The binder covered a largely helical face of its target, the Activator of Hsp90 ATPase homologue 1/2-like C-terminal domain-containing protein from the Bacteroidota/Chlorobiota group, along with neighbouring strands and loops. It was a 64-residue minibinder of three helices. All structures and effects on binding described here were computed, and however reasonable they seem, none was measured.

Target sequence: MAKKFKYNWKEFTLQAAFRGTPEKLFKMWTEPKLLCKWFLTGAKVELKKGGEYVFMWVNDAMESGKVLEVRKNSLFSFTFAGGKCDVKFRKSGKDCVVTLRQYGILTDESHKVGTHMGCQLGWTFFFANLKSVLESGTDLREFNPKHLKEGTVFY

Starting binder: MFFFFFFFGFYSLLKENPELREILKEFKRYVDQGDYESADEKAREFEREVFREVGRRIRERRRR

Each variant was built on, and compared with, the best design so far, called the reference. Mutations always refer to the binder.

The first variant, M1W with F3L, was about as likely to bind as the starting design, by the model. At the binder's N-terminus, Trp1 reached the target's Phe80, Ala81 and Cys119, whereas Met1 had lacked a steady partner. Leu3 only grazed the target. The added packing brought no predicted benefit, and the reference stood.

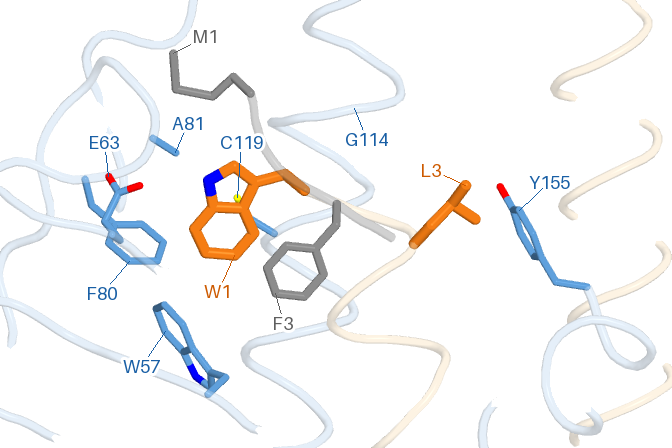
M1W and F3L near the target's Phe80, Ala81, Cys119 and Tyr155, with the old binder laid onto the new pose, old side chains gray, new ones orange and target residues blue. Each close-up shows one of several predicted models, with close polar atoms joined by dashes; the text follows the consensus of the predictions, so the two can differ.

E37L with R44I left the modelled chance of binding unchanged and was not kept. In helix 3, Leu37 gave up a backbone hydrogen bond to the target's Tyr7 but packed against Lys4, Tyr7 and Trp9, perhaps an even trade. Position 44 remained at the fringe.

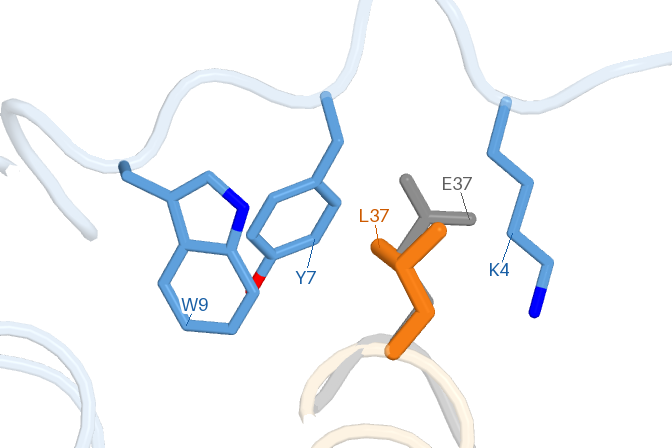
E37L beside the target's Lys4, Tyr7 and Trp9.

F7G, G9F and F51L together made binding less likely, by the model, and were discarded. In helix 1, Phe9 found a broad patch around the target's Trp57 and Phe126, but Gly7 lost Thr152. Leu51 kept Ala128 while losing the target's Ala16 and Phe127, which the larger ring had reached.

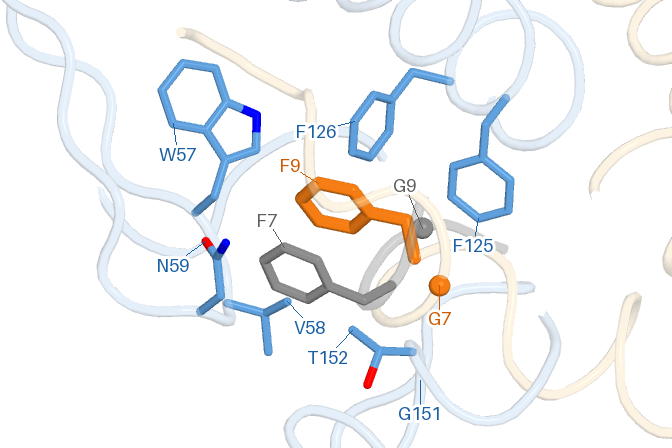
G9F and F7G near the target's Trp57, Val58, Phe126 and Thr152.

With G9M, K28W and Y36I, the model rated binding about as likely as before, so the reference stayed. Met9 packed on the target's Trp57, Val58 and Phe126, and Trp28 retained Tyr155. Ile36 lost the tyrosine's hydrogen bond to the target's Glu109, suggesting that this bond was dispensable, at least in this combination.

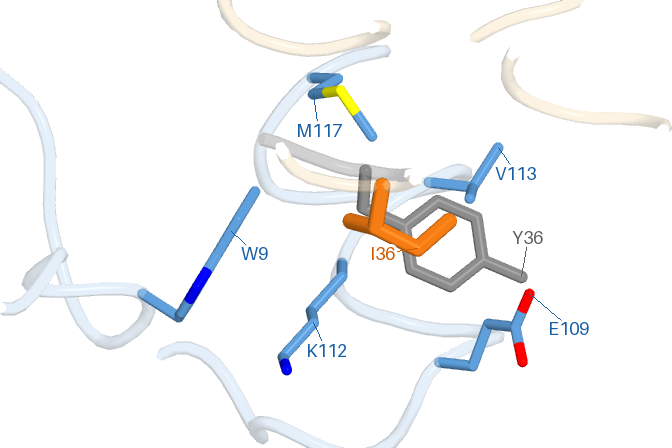
Y36I among the target's Trp9, Glu109 and Lys112.

F4D with R61K was more likely to bind, by the model, and became the reference. Near the end of helix 3, Lys61 preserved the arginine's contacts with the target's Ser136 and Thr138 and added a hydrogen bond to the Ser136 backbone. Neither residue at position 4 held a steady contact, although aspartate may have suited the start of helix 1 better than an unused aromatic ring. Either mutation could have been responsible.

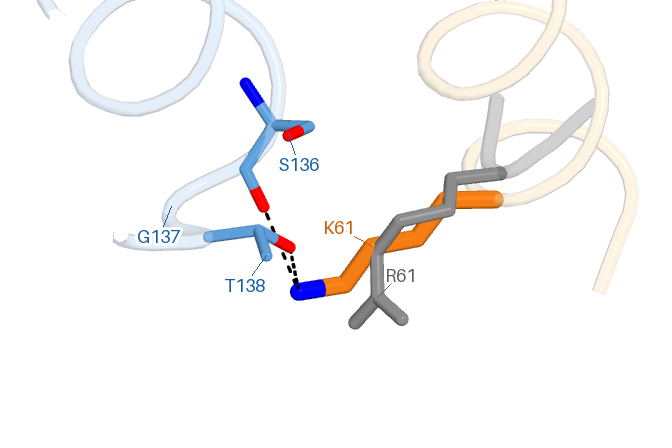
R61K beside the target's Ser136, Gly137 and Thr138.

The model judged F3L, I58A and R62F less likely to bind, and they were dropped. Ile58 had lain across the target's Lys131, Ser132, Glu135 and Ser136, a span too wide for alanine. Phe62 lost the arginine's hydrogen bond to the target's Glu135 backbone, while Leu3 swapped Gly118 for Tyr155. A looser end to helix 3 was one plausible cause.

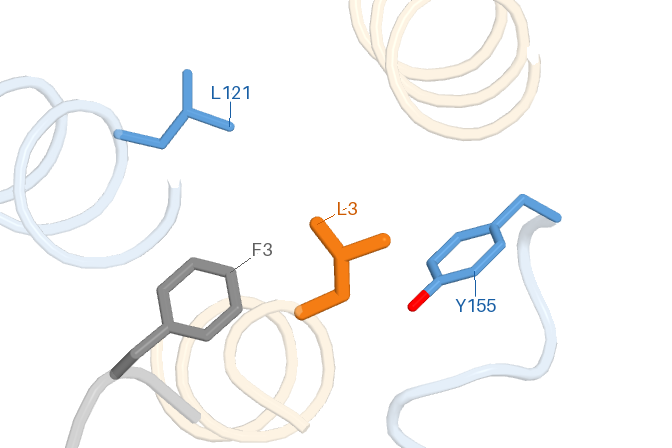
F3L near the target's Leu121 and Tyr155, with the old binder laid onto the new pose.

I58L with K61R also lowered the modelled likelihood of binding and was set aside. Leu58 missed the target's Ser132, hinting that branching mattered as well as size. Arg61 made the same contacts as lysine, but this reversal of an accepted mutation could still have contributed.

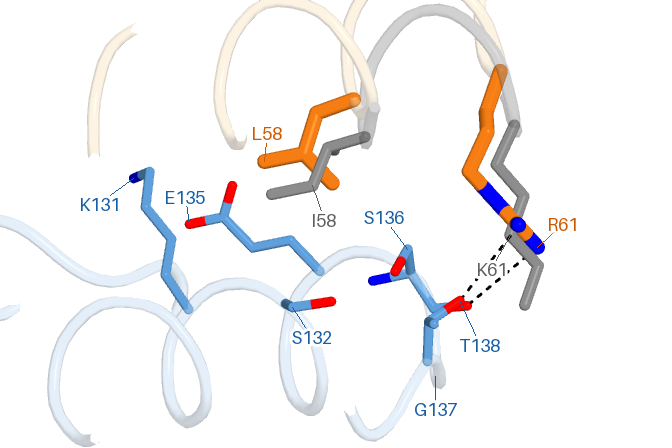
I58L and K61R along the target's Lys131, Ser132, Glu135, Ser136 and Thr138.

Y11M with Y36M was far less likely to bind, by the model, and was rejected. In helix 1, Tyr11 had packed against the target's Glu142, His147 and Phe154 while hydrogen bonding to Glu150. Methionine, with neither ring nor hydroxyl, merely brushed Glu142. Met36 kept only the target's Trp9 and Val113, and the whole pose shifted.

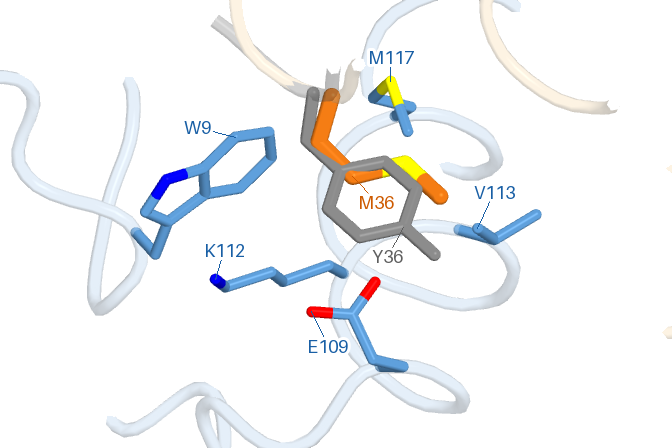
Y36M near the target's Trp9, Glu109, Val113 and Met117.

After F10R, E41L and E47L, binding was much less likely in the model, and the reference remained. Phe10 had rested on the target's hydrophobic Leu121 and Phe125, whereas Arg10 lay against Leu140. That surface probably disfavoured a charge. Leu47 kept the glutamate's packing partners but could form no side-chain hydrogen bond, and Leu41 made no steady contact.

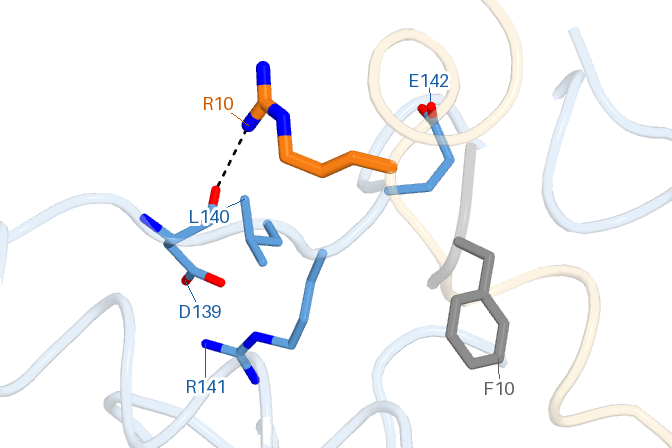
F10R near the target's Leu140, Arg141 and Glu142, with the old binder laid onto the new pose.

F7L with F8S made no appreciable difference to the modelled chance of binding and was not adopted. Leu7 still met the target's Tyr155, and Ser8 still met Leu148, though each lost another partner. These two rings of helix 1 therefore appeared replaceable.

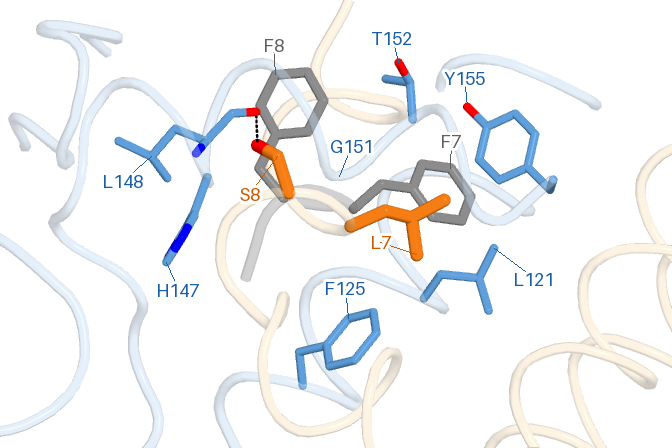
F8S and F7L near the target's Leu121, Leu148, Thr152 and Tyr155.

F3V, F7L and R44K were likewise level with the reference in the model and went no further. Lys44 lost the arginine's hydrogen bonds to the target's Gln120 and Thr13 backbone, Val3 scarcely reached the target, and Leu7 again held Tyr155. Those hydrogen bonds seemed to count for little.

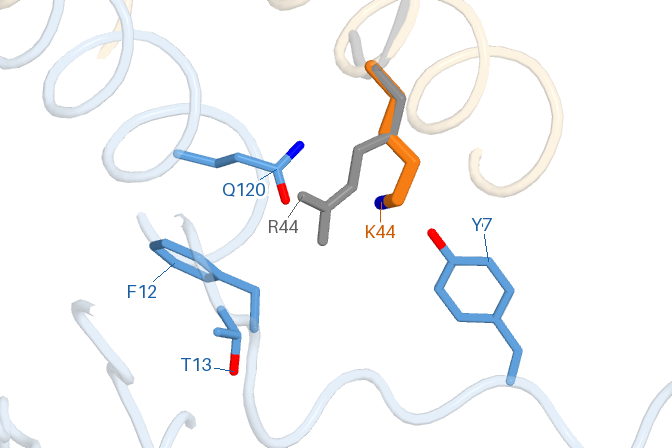
R44K near the target's Tyr7, Thr13 and Gln120.

By the model, F8Y with I58H was far less likely to bind, and it was abandoned. Tyr8 kept the target's Leu148 and exchanged Thr152 for Asn59. His58 hydrogen bonded to the target's Glu135 backbone but lost Lys131, Ser132 and Ser136. A flat, polar ring may have been a poor substitute for the compact isoleucine.

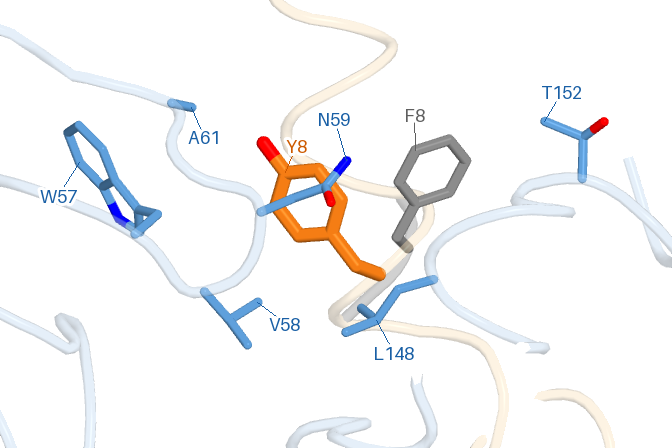
F8Y near the target's Asn59, Leu148 and Thr152.

Y11H with A39I sharply reduced the modelled likelihood of binding and was not retained. His11 hydrogen bonded to the target's Thr152 in place of Glu150 and lost Phe154, so a shorter ring did not reproduce tyrosine's fit. Ile39 met the target's Trp9 instead of Met117, and its bulk may also have disturbed helix 3.

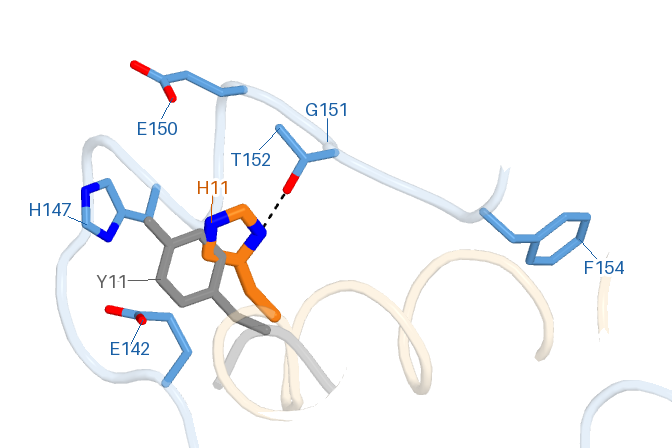
Y11H among the target's Glu142, His147, Glu150, Thr152 and Phe154.

The variant bearing F8Y, F10W and Y36D was less likely to bind, by the model, and was passed over. Asp36 formed a salt bridge with the target's Lys112, but sat close to the like-charged Glu109 and lost Val113 and Met117. Trp10 lost the target's Leu121, and Tyr8 lost Thr152. One favourable charge pair apparently could not offset these changes.

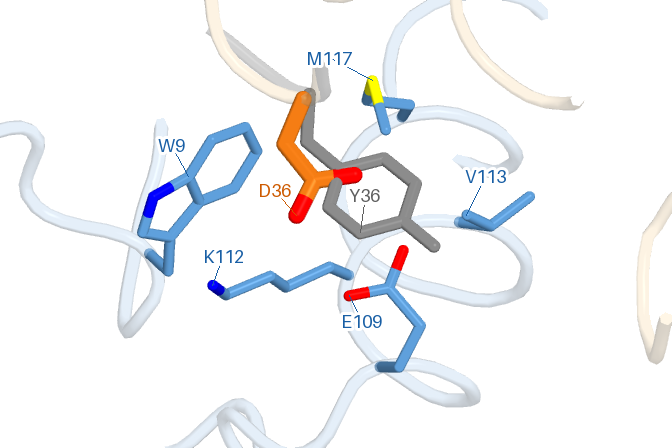
Y36D beside the target's Trp9, Glu109 and Lys112.

F6R, E41W and F51Y left binding less likely in the model and were not carried forward. Arg6 withdrew from the target's Gly122 and Phe126, as might be expected of a charge on a nonpolar surface. Tyr51 kept most of its predecessor's contacts but lost the target's Lys131, and Trp41 stayed peripheral.

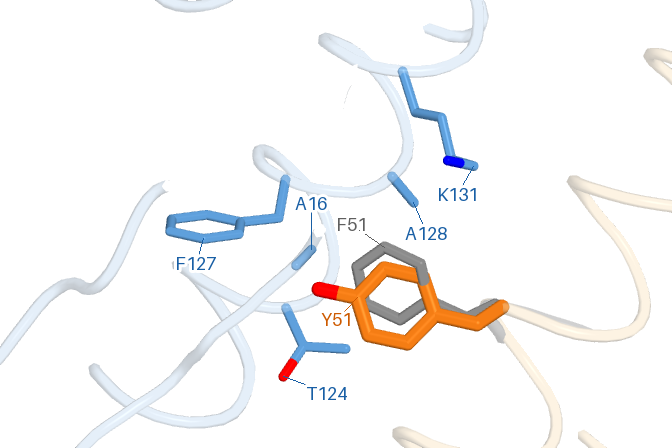
F51Y against the target's Ala16, Phe127, Ala128 and Lys131.

For D40L with V50F, the model found binding neither more nor less likely, and the reference held. Leu40 retained the aspartate's packing but lost its hydrogen bonds to the target's Tyr7 and Gln120. Phe50 extended from the target's Thr124 to Phe125 and Ala128, so gains and losses may have cancelled.

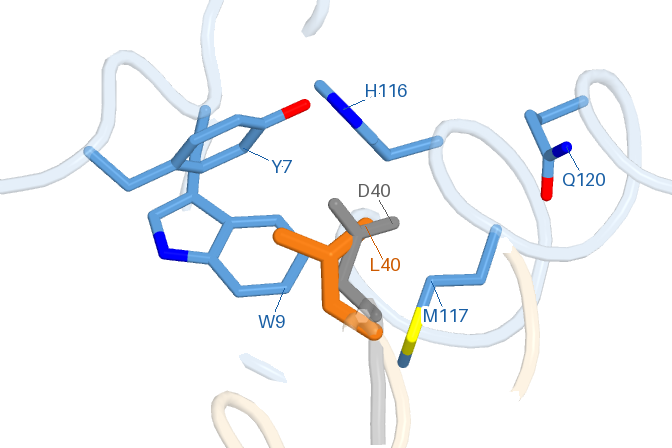
D40L near the target's Tyr7, Trp9, Met117 and Gln120.

Y36T, E47Q and R62D gave a design less likely to bind, by the model, which was discarded. Of the tyrosine's partners, Thr36 retained only the target's Trp9. Gln47 kept Thr124 but lost the target's Leu14, and Asp62 made no steady contact. Both ends of helix 3 thus lost some hold.

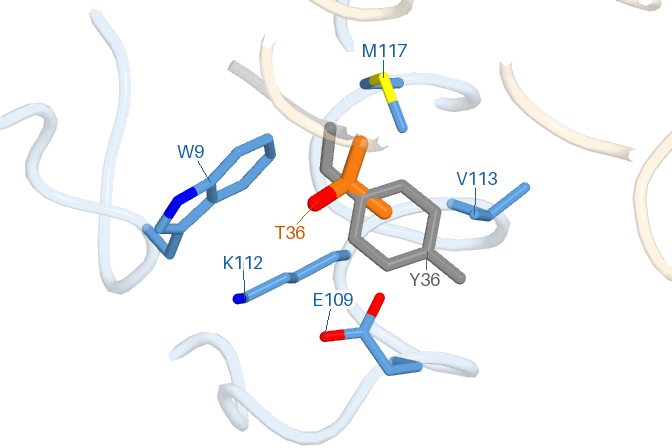
Y36T near the target's Trp9, Glu109, Val113 and Met117.

G9E, A43L and E47Q made binding more likely, by the model, and this variant became the reference. Where glycine had made only glancing contact, Glu9 packed on the target's Val58 and Arg141 and formed a backbone hydrogen bond with Glu142. Leu43 extended alanine's contact with the target's Leu121 to Met117 and Gln120, while Gln47 hydrogen bonded to Thr124. The binder's Phe10 also moved from Leu121 toward Phe126, Asn129 and Leu140. No single mutation could be credited, particularly as E47Q had just appeared in a poorer variant.

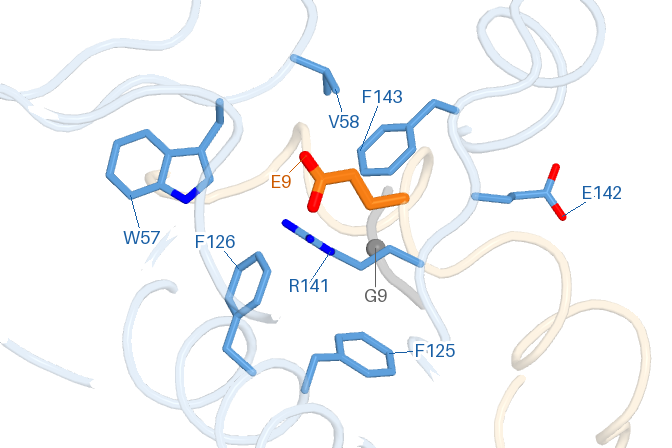
G9E near the target's Val58, Arg141 and Glu142.

L14R with Q47N lessened the modelled chance of binding and was not kept. The binder's Leu14 had packed on the target's Phe125 and Phe154, and arginine traded both for a hydrogen bond to the Val153 backbone. Asn47 kept Thr124 and added a bond to the target's Gln120, but the extra polar contacts seemingly did not repay the lost packing.

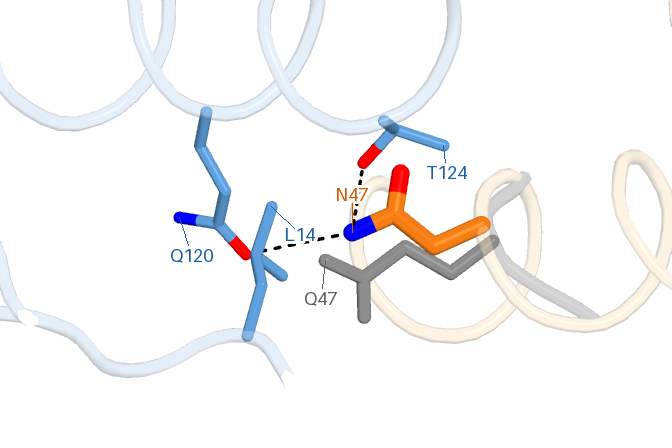
Q47N near the target's Leu14, Gln120 and Thr124.

The best design overall carried F4D, G9E, A43L, E47Q and R61K. By the model, it was more likely to bind than the start, and its interface was predicted with confidence.

Final binder: MFFDFFFFEFYSLLKENPELREILKEFKRYVDQGDYESADEKLREFQREVFREVGRRIREKRRR

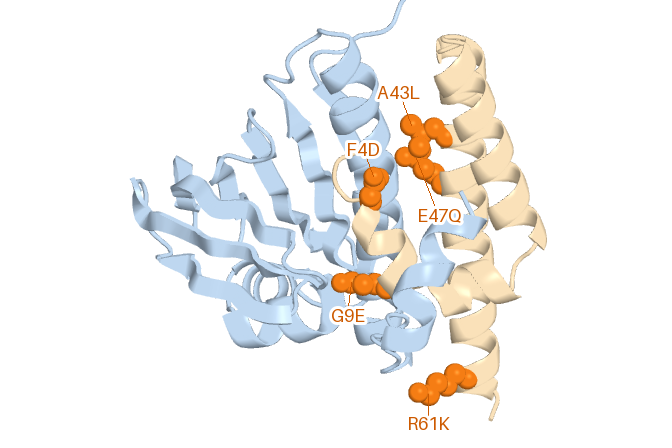
The final complex, with the target pale blue, the binder pale orange and side chains that differ from the start as orange spheres.

Although mutations were never tested singly, the predictions favoured a consistent pattern. In helix 1, they preferred binder Phe6, Phe10 and Leu14 against the nonpolar surface around the target's Phe125, Phe126 and Phe154, and Tyr11 with its hydroxyl reaching Glu150. In helix 3, they preferred binder Phe51 over the target's Ala16 and Phe127, the branched Ile58 across Lys131 to Ser136, and Lys61 and Arg62 donating hydrogen bonds to the nearby target backbone. Binder position 36 did best with tyrosine or isoleucine beside the target's Trp9. Glu9, Leu43 and Gln47 were favoured as a set, as was Asp4 with Lys61, while binder positions 1, 3, 7, 37 and 44 appeared more tolerant. The changes to avoid, by the model, were arginine at binder positions 6, 10 or 14, replacement of Tyr11 or Ile58, and short polar side chains at position 36.